Researcher: The target is the addiction module toxin RelE from an unclassified Nostoc.

Target sequence: MYKIEFSPKAERAFSKLSELVREKITLKIDNLTFDPRPPGVKKLKGGKNQYRIRVENYRILYTIEDSILLILIVDLGDRKEIYKNM

Starting nanobody, numbered sequentially along the chain: QVQLQESGGGLVQAGGSLRLSCAASGSISNPNYMGWYRQAPGKQRELLASIAYFGRKDYADSVKDRFTISRDNAKNTVYLQINSLKPEDTAVYYCNSKTLDDDDGIVEYWGQGTQVTVSS

Predicted structure:
């Protein structure tokens, strides 16, 4: 079972979301604890072991450290917002 | 199919405390997001607290100083510690469980509720 941590940036982004959106993102992140690389995941280029999953118009950016069973939620937000910081 | 059984409600004097429990059973193969709601007569059901399978908690502002949510994933049980109870906390308290289906639709289950009555 993987542990979940949020970066400070992800915490701020999450707190700004509506309750319904936070609910869906939370449920999606919960599923990562069982399957950190679910169907539809995209591994991002650049050698950072970063992954992206989609929830409606939103994206969740995360890293996986399998040796300690850790998922770090790096960033999340609307498609437009998340890509401007890459 | 998920079945939710609340317990721990009852009559308590103002200033007192109760610990509500909700055991989930049935086909619990996926992580679930669990929460506590309450409904007083003539009012809409309101969210009090929620907790993700991975442990993140959220509280309504009205109760964040007095209520504490927790869970034991090994027992599929969620708890709500309700302290410093006031007569206005009198309500039926409901447990809720949510998960995603294969199409990212929310699948939602409710318990039957447990009465909390706070006397002066």
């Amino acid at each position: 079972m993987y542990k979940i941590e949020f970066s400070p940036k992800a915490e701020r982004a999450f707190s700004k979301l509506s309750e319904l959106v936070r609910e869906k993102i939370t449920l999606k992140i919960d599923n990562l604890t069982f399957d950190p690389r679910p169907p539809g995941v995209k591994k991002l280029k650049g050698g950072k072991n970063q992954y992206r999953i989609r929830v409606e118009n939103y994206r969740i950016l995360y890293t996986i450290e399998d040796s300690i069973l850790l998922i770090l939620i790096v960033d999340l937000g609307d498609r437009k917002e998340i890509y401007k910081n890459m | 199919q998920v079945q939710l059984q609340e317990s721990g409600g009852g009559l308590v004097q103002a200033g007192g405390s109760l610990r509500l429990s909700c055991a989930a059973s049935g086909s619990i193969s996926n992580p679930n997001y669990m929460g506590w709601y309450r409904q007083a007569p003539g009012k809409q059901r309101e969210l009090l607290a929620s907790i993700a399978y991975f442990g993140r908690k959220d509280y309504a502002d009205s109760v964040k100083d007095r209520f504490t949510i927790s869970r034991d994933n090994a027992k599929n049980t969620v708890y709500l510690q309700i302290n410093s109870l006031k007569p206005e906390d009198t309500a039926v308290y409901y447990c809720n469980s949510k998960t995603l289906d294969d199409d990212d639709g929310i699948v939602e289950y409710w318990g039957q509720g447990t009465q909390v009555t706070v006397s002066s």

Modeller: All structures and binding effects here are predicted rather than measured.

Researcher: Should the binder with K98S and L100I in CDR3 bind worse than the starting design?

Modeller: Yes, it is predicted to bind far worse. K98 rests against target E23 and L27 and forms a salt bridge with E23, whereas serine offers only a hydrogen bond to E23. I100 keeps leucine's contacts with target L27 and K28. The lost charge pair is a plausible cause, though the replacements aren't separated.

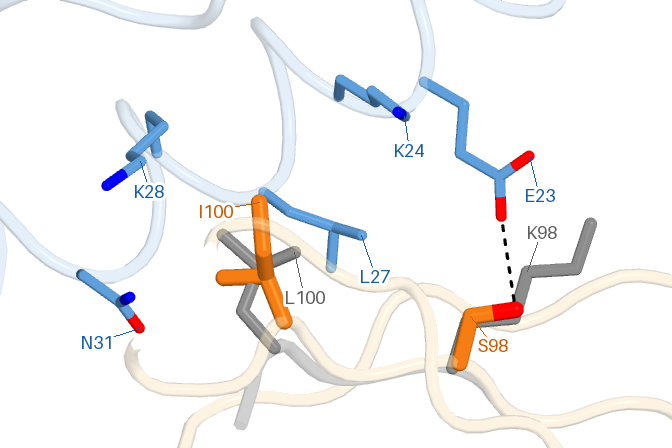
L100I and K98S near target E23, L27 and K28, with old side chains gray, new ones orange and target residues blue. Only one of the repeated predictions is pictured each time, with dashes for its possible hydrogen bonds; the description keeps to bonds found in a majority of the models.

Researcher: Are Y33L, F54Y and K98T harmful or helpful together?

Modeller: Harmful, the prediction says. In CDR1, Y33 covers target E23, T26 and L27, but leucine reaches only E23. In CDR2, Y54 preserves phenylalanine's contacts. T98 gives up the salt bridge, and binder E108 now lies near target E23, where like charges may repel.

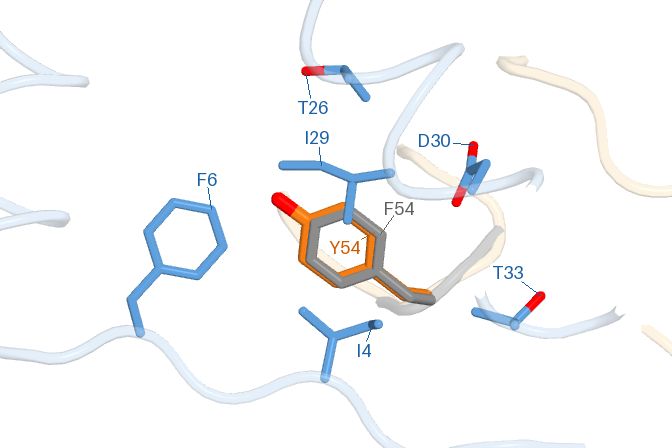
F54Y beside target I4, F6, I29 and D30.

Researcher: With Y33D, F54W and R56L, would the complex be more or less stable?

Modeller: Much less stable in the model. W54 adds hydrogen bonds to target T26 and D30, but D33 brings a negative charge near that same aspartate. L56 retains arginine's contact with target F14 without its salt bridge to E11, and binder D104 loses its bridge to target K28. These electrostatic costs may outweigh the gains.

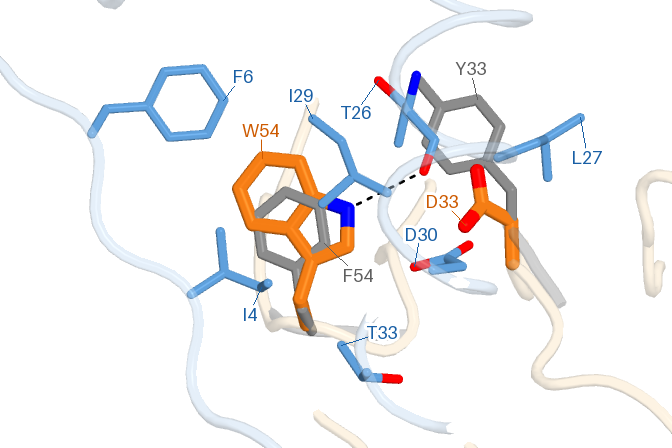
F54W and Y33D with target F6, T26, L27 and D30.

Researcher: Would A52F with T99A be worth keeping?

Modeller: No, predicted binding declines. Binder A52 only grazes the target, while phenylalanine lies against its T26 and L27. However, binder Y33 loses T26 and I106 loses L27, so the ring may displace existing packing. Position 99 stays marginal either way.

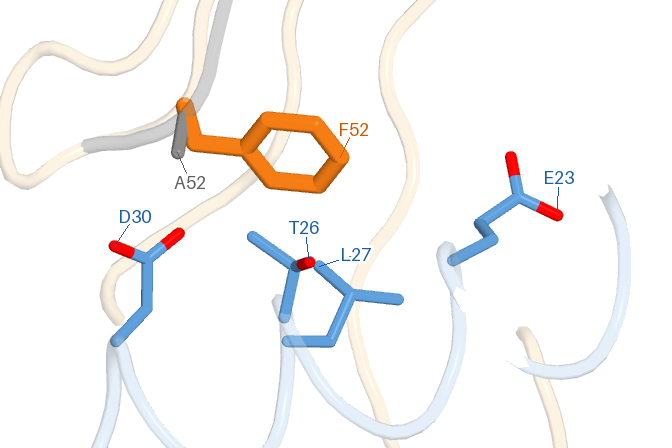
A52F near target T26, L27 and D30.

Researcher: Do Y53H and F54E tighten or loosen the modelled complex?

Modeller: They loosen it greatly, leaving no reliable pose. In the running best, Y53 meets target M1, D30 and F34, F54 meets I4, F6, I29 and D30, and both backbones hydrogen-bond to D30. Glutamate probably suits neither those greasy residues nor the aspartate.

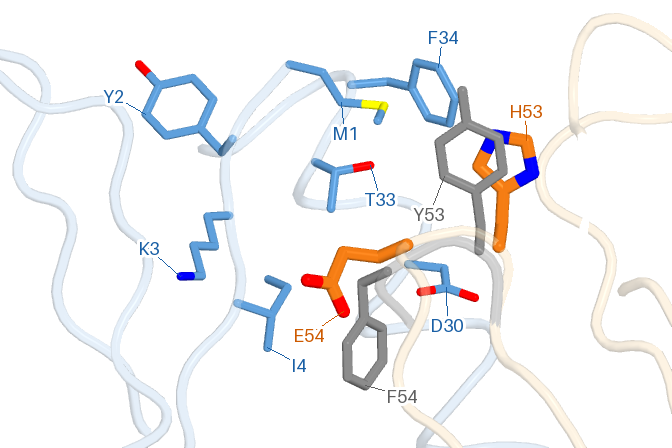
F54E and Y53H with target M1, I4, D30 and F34.

Researcher: Should a step combining Y33L, Y53E and R56K bind worse than the running best?

Modeller: Yes, far worse by prediction. E53 keeps the backbone hydrogen bond but abandons tyrosine's packing and sets an acid beside target D30. L33 misses target T26. K56 still pairs with target E11 and touches F14, adding F6, so the other replacements look more suspect.

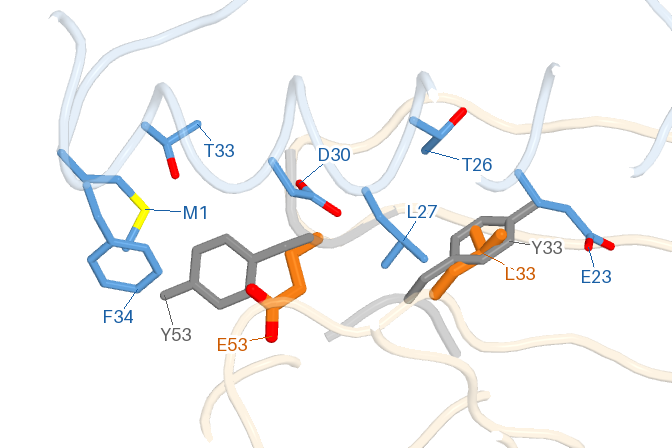
Y53E and Y33L near target T26, L27, D30 and F34.

Researcher: Is P31L with K98W harmful or helpful?

Modeller: Very harmful in the prediction, with the binder's placement uncertain. P31 sits against target D30, N31 and F34, and its rigid ring may help shape CDR1. Leucine lacks that constraint, and tryptophan cannot replace lysine's charge opposite target E23.

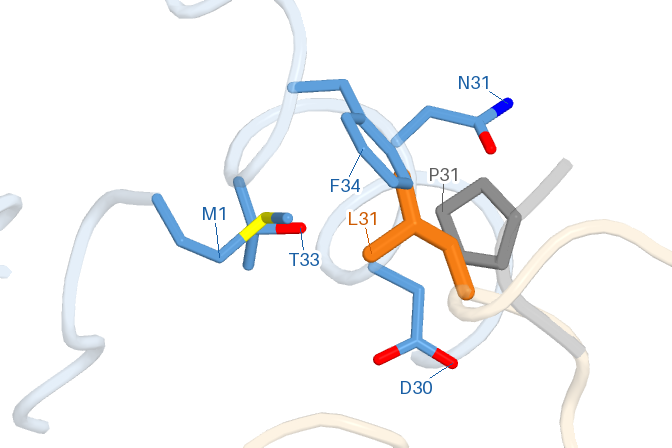
P31L laid onto the earlier design's pose, beside target D30, N31 and F34.

Researcher: Would T99K, L100E and I106F make the complex more or less stable?

Modeller: Far less stable, as computed. E100 gains a salt bridge to target K28 and a hydrogen bond to N31, but loses leucine's contact with L27. F106 touches target L27 but, unlike isoleucine, not K24. K99 remains peripheral. New polar bonds apparently don't repay the lost packing.

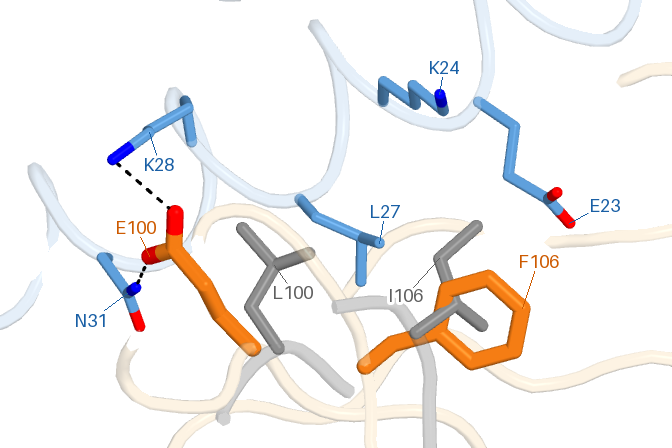
L100E and I106F with target K24, L27, K28 and N31.

Researcher: Would R56E, K98Y and D104N be worth adopting?

Modeller: No, expected binding falls sharply, and no dependable pose emerges. These binder positions form salt bridges with target E11, E23 and K28, respectively. The replacements reverse one charge and remove the other two, which probably explains the decline.

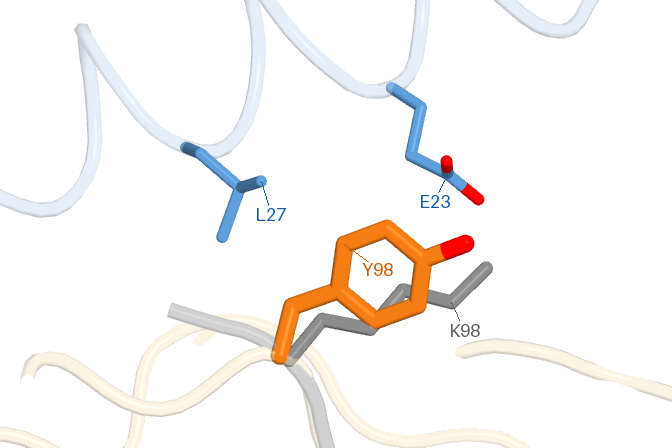
K98Y laid onto the earlier design's pose, near target E23 and L27.

Researcher: In the model, do Y33I and F54T tighten or loosen the complex?

Modeller: They tighten it, and this becomes the running best. I33 covers target E23, T26 and L27, as tyrosine did. T54 gives up packing on target I4, F6 and I29, but keeps the backbone hydrogen bond to D30 and adds another, as suits a small hydroxyl side chain facing a carboxylate. Elsewhere, binder N30 gains target F34 and I106 loses L27. The credit belongs to the pair.

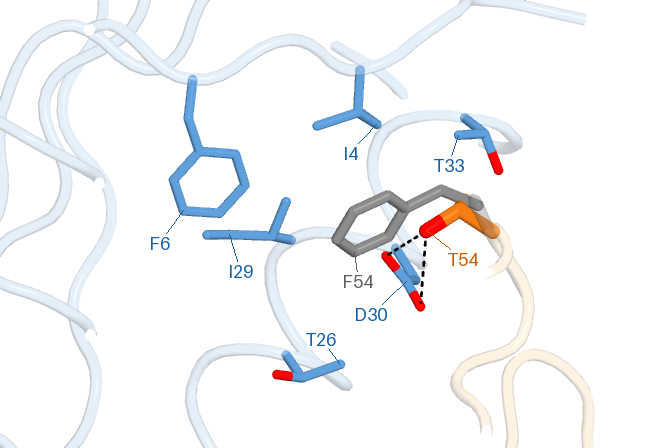
F54T among target I4, F6, I29 and D30.

Researcher: Should adding R56K, T99Y and D104I weaken binding against that running best?

Modeller: Yes, predicted binding is much weaker. K56 keeps arginine's contacts, and Y99 only brushes target L27. D104 had a backbone hydrogen bond to target K24 and a salt bridge to K28, whereas isoleucine makes no lasting contact. Losing that anchor is the likeliest cause.

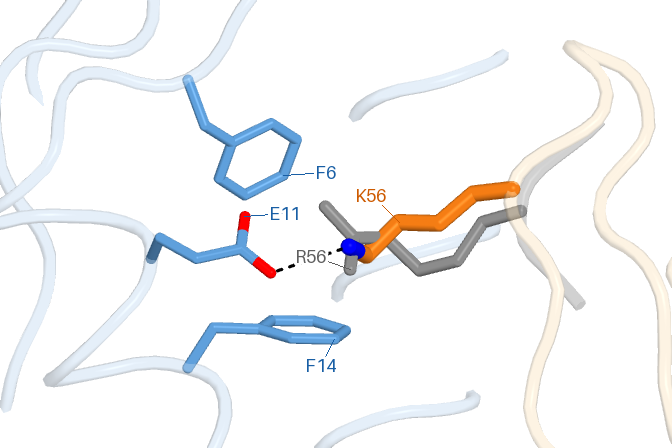
R56K beside target F6, E11 and F14.

Researcher: Is R56Q with I106V harmful or helpful?

Modeller: Strongly harmful, according to the model. Neutral glutamine loses the salt bridge to target E11 and scarcely reaches F14. V106 still rests on target K24, which points toward position 56 without isolating it.

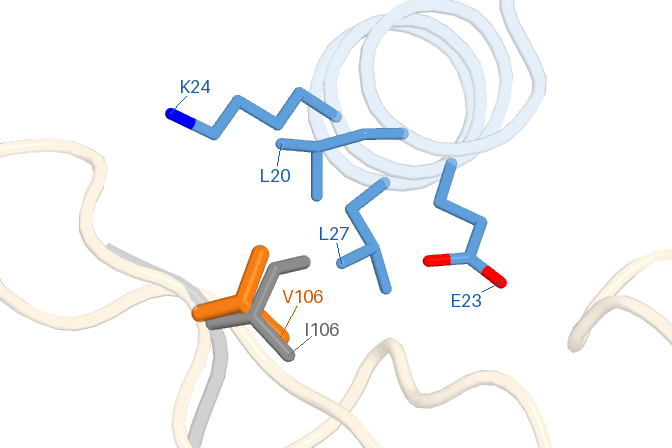
I106V near target E23, K24 and L27.

Researcher: With L100A and I106G, is the complex more or less stable?

Modeller: Its predicted stability drops steeply, and the pose is unresolved. In the running best, L100 lies across target K24, L27 and K28, and I106 also meets K24. Lysine's long carbon stem offers a packing surface that alanine and glycine are probably too short to use.

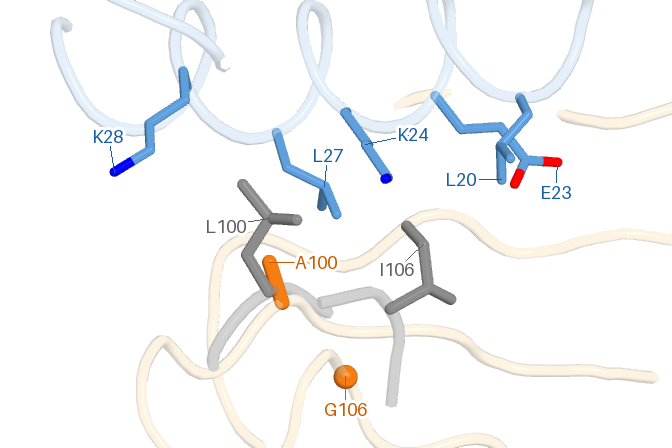
L100A and I106G with target K24, L27 and K28.

Researcher: Would P31E, N32Q and T99I be worth keeping?

Modeller: No, modelled binding declines badly, with no trustworthy placement. Binder N32 and T99 only skim target L27, so the more obvious liability is exchanging a well-packed proline for an acid near target D30.

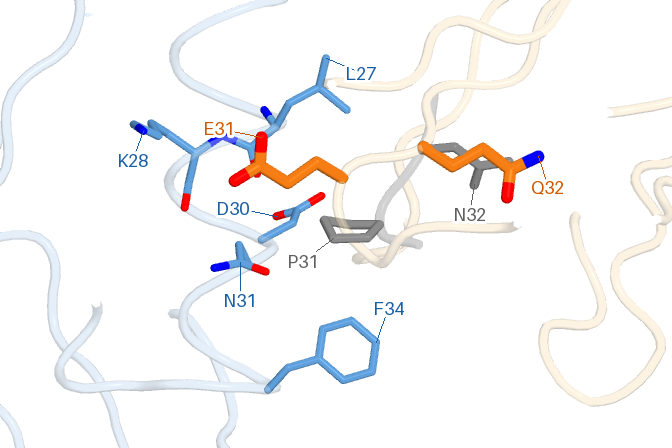
P31E and N32Q laid onto the earlier design's pose, near target L27, D30, N31 and F34.

Researcher: Do I33T and R56K tighten or loosen the computed complex?

Modeller: They loosen it severely, and the binder has no convincing pose. Threonine is branched like isoleucine but smaller and polar, perhaps a poorer cover for target T26 and L27. K56 preserved the bridge to target E11 in earlier steps, but may still contribute to the loss.

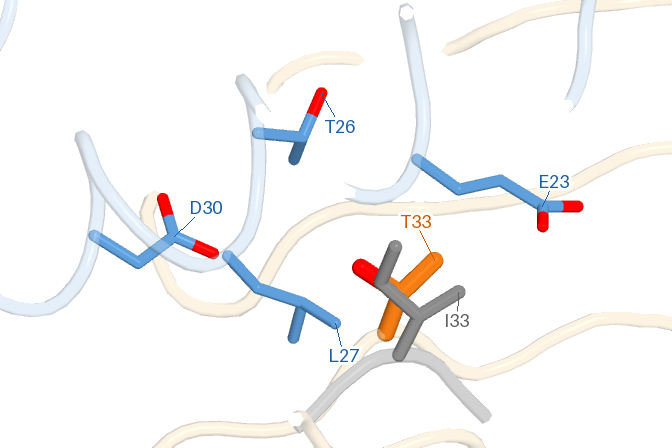
I33T beside target E23, T26 and L27.

Researcher: Should P31S with I33H bind worse than the running best?

Modeller: Yes, far worse is the prediction, and new contacts can't be assigned reliably. Both replacements put polar groups where nonpolar CDR1 side chains meet the target, P31 at F34 and I33 at L27. Serine may also make the loop floppier.

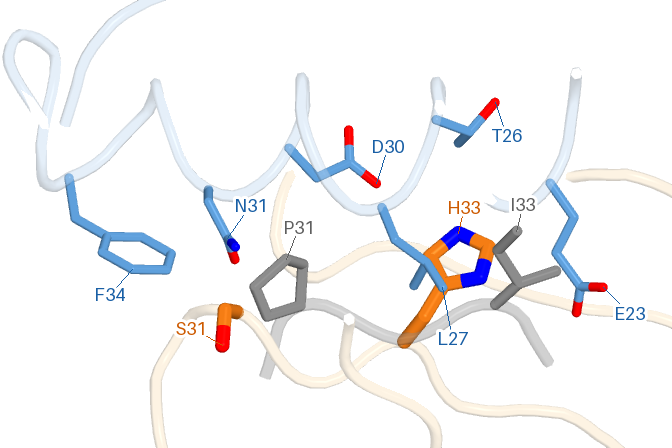
P31S and I33H with target T26, L27, D30 and F34.

Researcher: Are P31F and R56G harmful or helpful?

Modeller: The model finds them very harmful and settles on no clear pose. Phenylalanine may be too bulky for proline's place against target D30, N31 and F34. Glycine has no side chain to reach target E11 or F14.

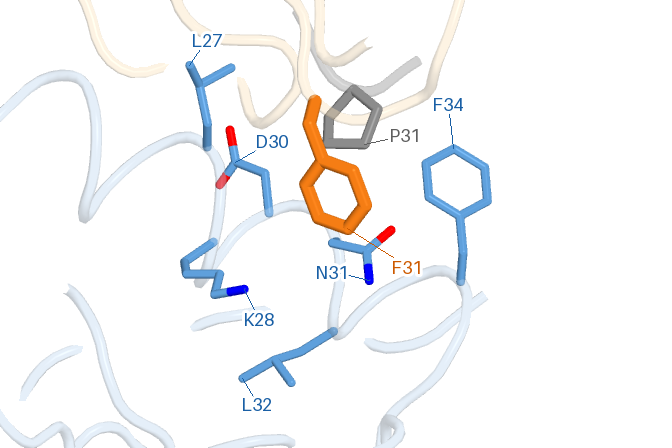
P31F laid onto the earlier design's pose, beside target D30, N31 and F34.

Researcher: Would D104Q and I106Q leave the complex more or less stable?

Modeller: Much less stable, by prediction. Q104 loses aspartate's links to target K24 and K28. Q106 leaves K24 to touch target L27 and hydrogen-bond with E23, while binder N30 loses target F34. The new contacts seem a poor trade for CDR3's hold on the two lysines.

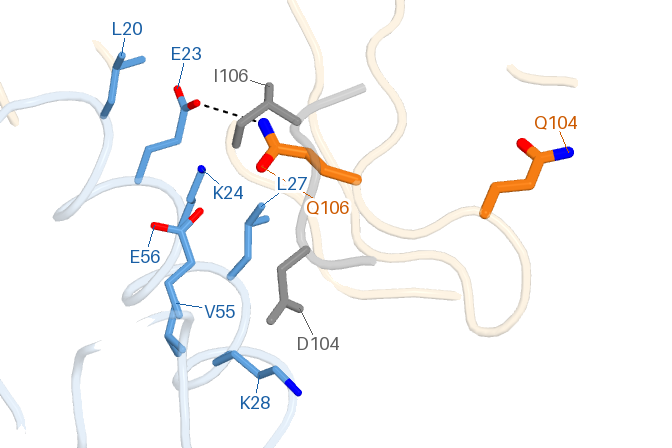
I106Q and D104Q near target E23, K24, L27 and K28.

Researcher: Would N30L, D58K and G105N be worth adopting?

Modeller: Yes, predicted binding improves, so they are carried forward. L30 offers a nonpolar side chain to target F34, which asparagine already touched. D58 had no persistent contact, but lysine lies against target E19 and forms a salt bridge, despite the nearby positive R22. N105 just grazes target K24, where glycine made no steady contact. The bridge is an appealing explanation, though no replacement is isolated.

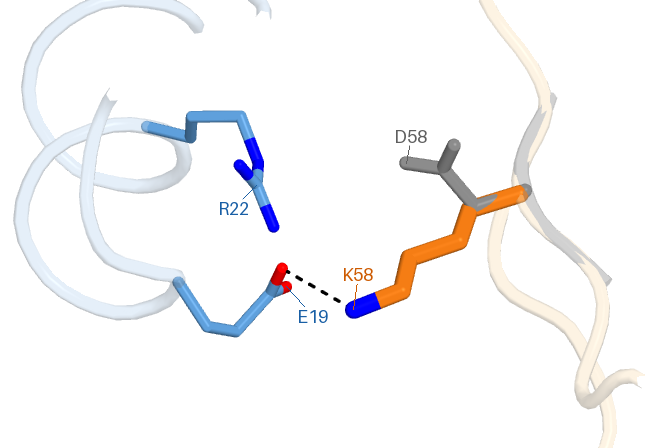
D58K with target E19 and R22.

Researcher: Which design is best overall?

Modeller: That one, predicted to bind far better than the start, with a confidently modelled interface. It carries N30L, Y33I, F54T, D58K and G105N.

Final sequence: QVQLQESGGGLVQAGGSLRLSCAASGSISLPNIMGWYRQAPGKQRELLASIAYTGRKKYADSVKDRFTISRDNAKNTVYLQINSLKPEDTAVYYCNSKTLDDDDNIVEYWGQGTQVTVSS

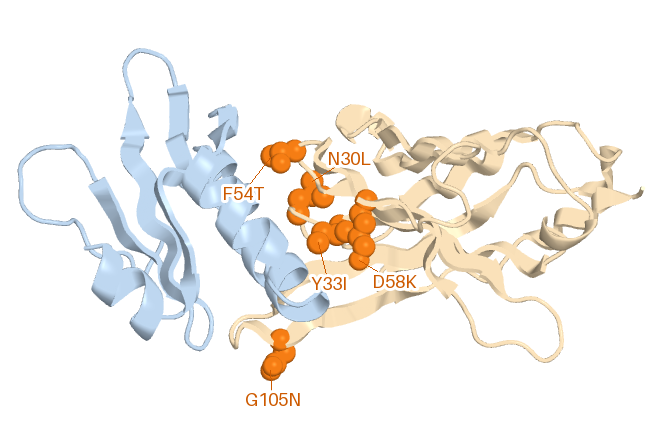
The whole final complex, with the target pale blue, the binder pale orange and side chains that differ from the start as orange spheres.

Researcher: What does this target want from a binder?

Modeller: The predictions favor complementary charges around a packed helical face. Binder R56, K58 and K98 pair with target E11, E19 and E23, and binder D104 with target K28. Nonpolar I33, L100 and I106 cover the target's stretch from E23 to K28, while L30, P31 and Y53 gather at its F34. Target D30 takes hydrogen bonds from binder Y53 and T54, and position 54 need not be aromatic, at least alongside I33.

The predictions argue against acids near target D30, removing the salt bridges, replacing binder P31, and shrinking positions 100 and 106 together or making them polar. Extra contacts seem of little use when they cost existing ones. Since every step combines replacements, these preferences for individual positions remain inferences.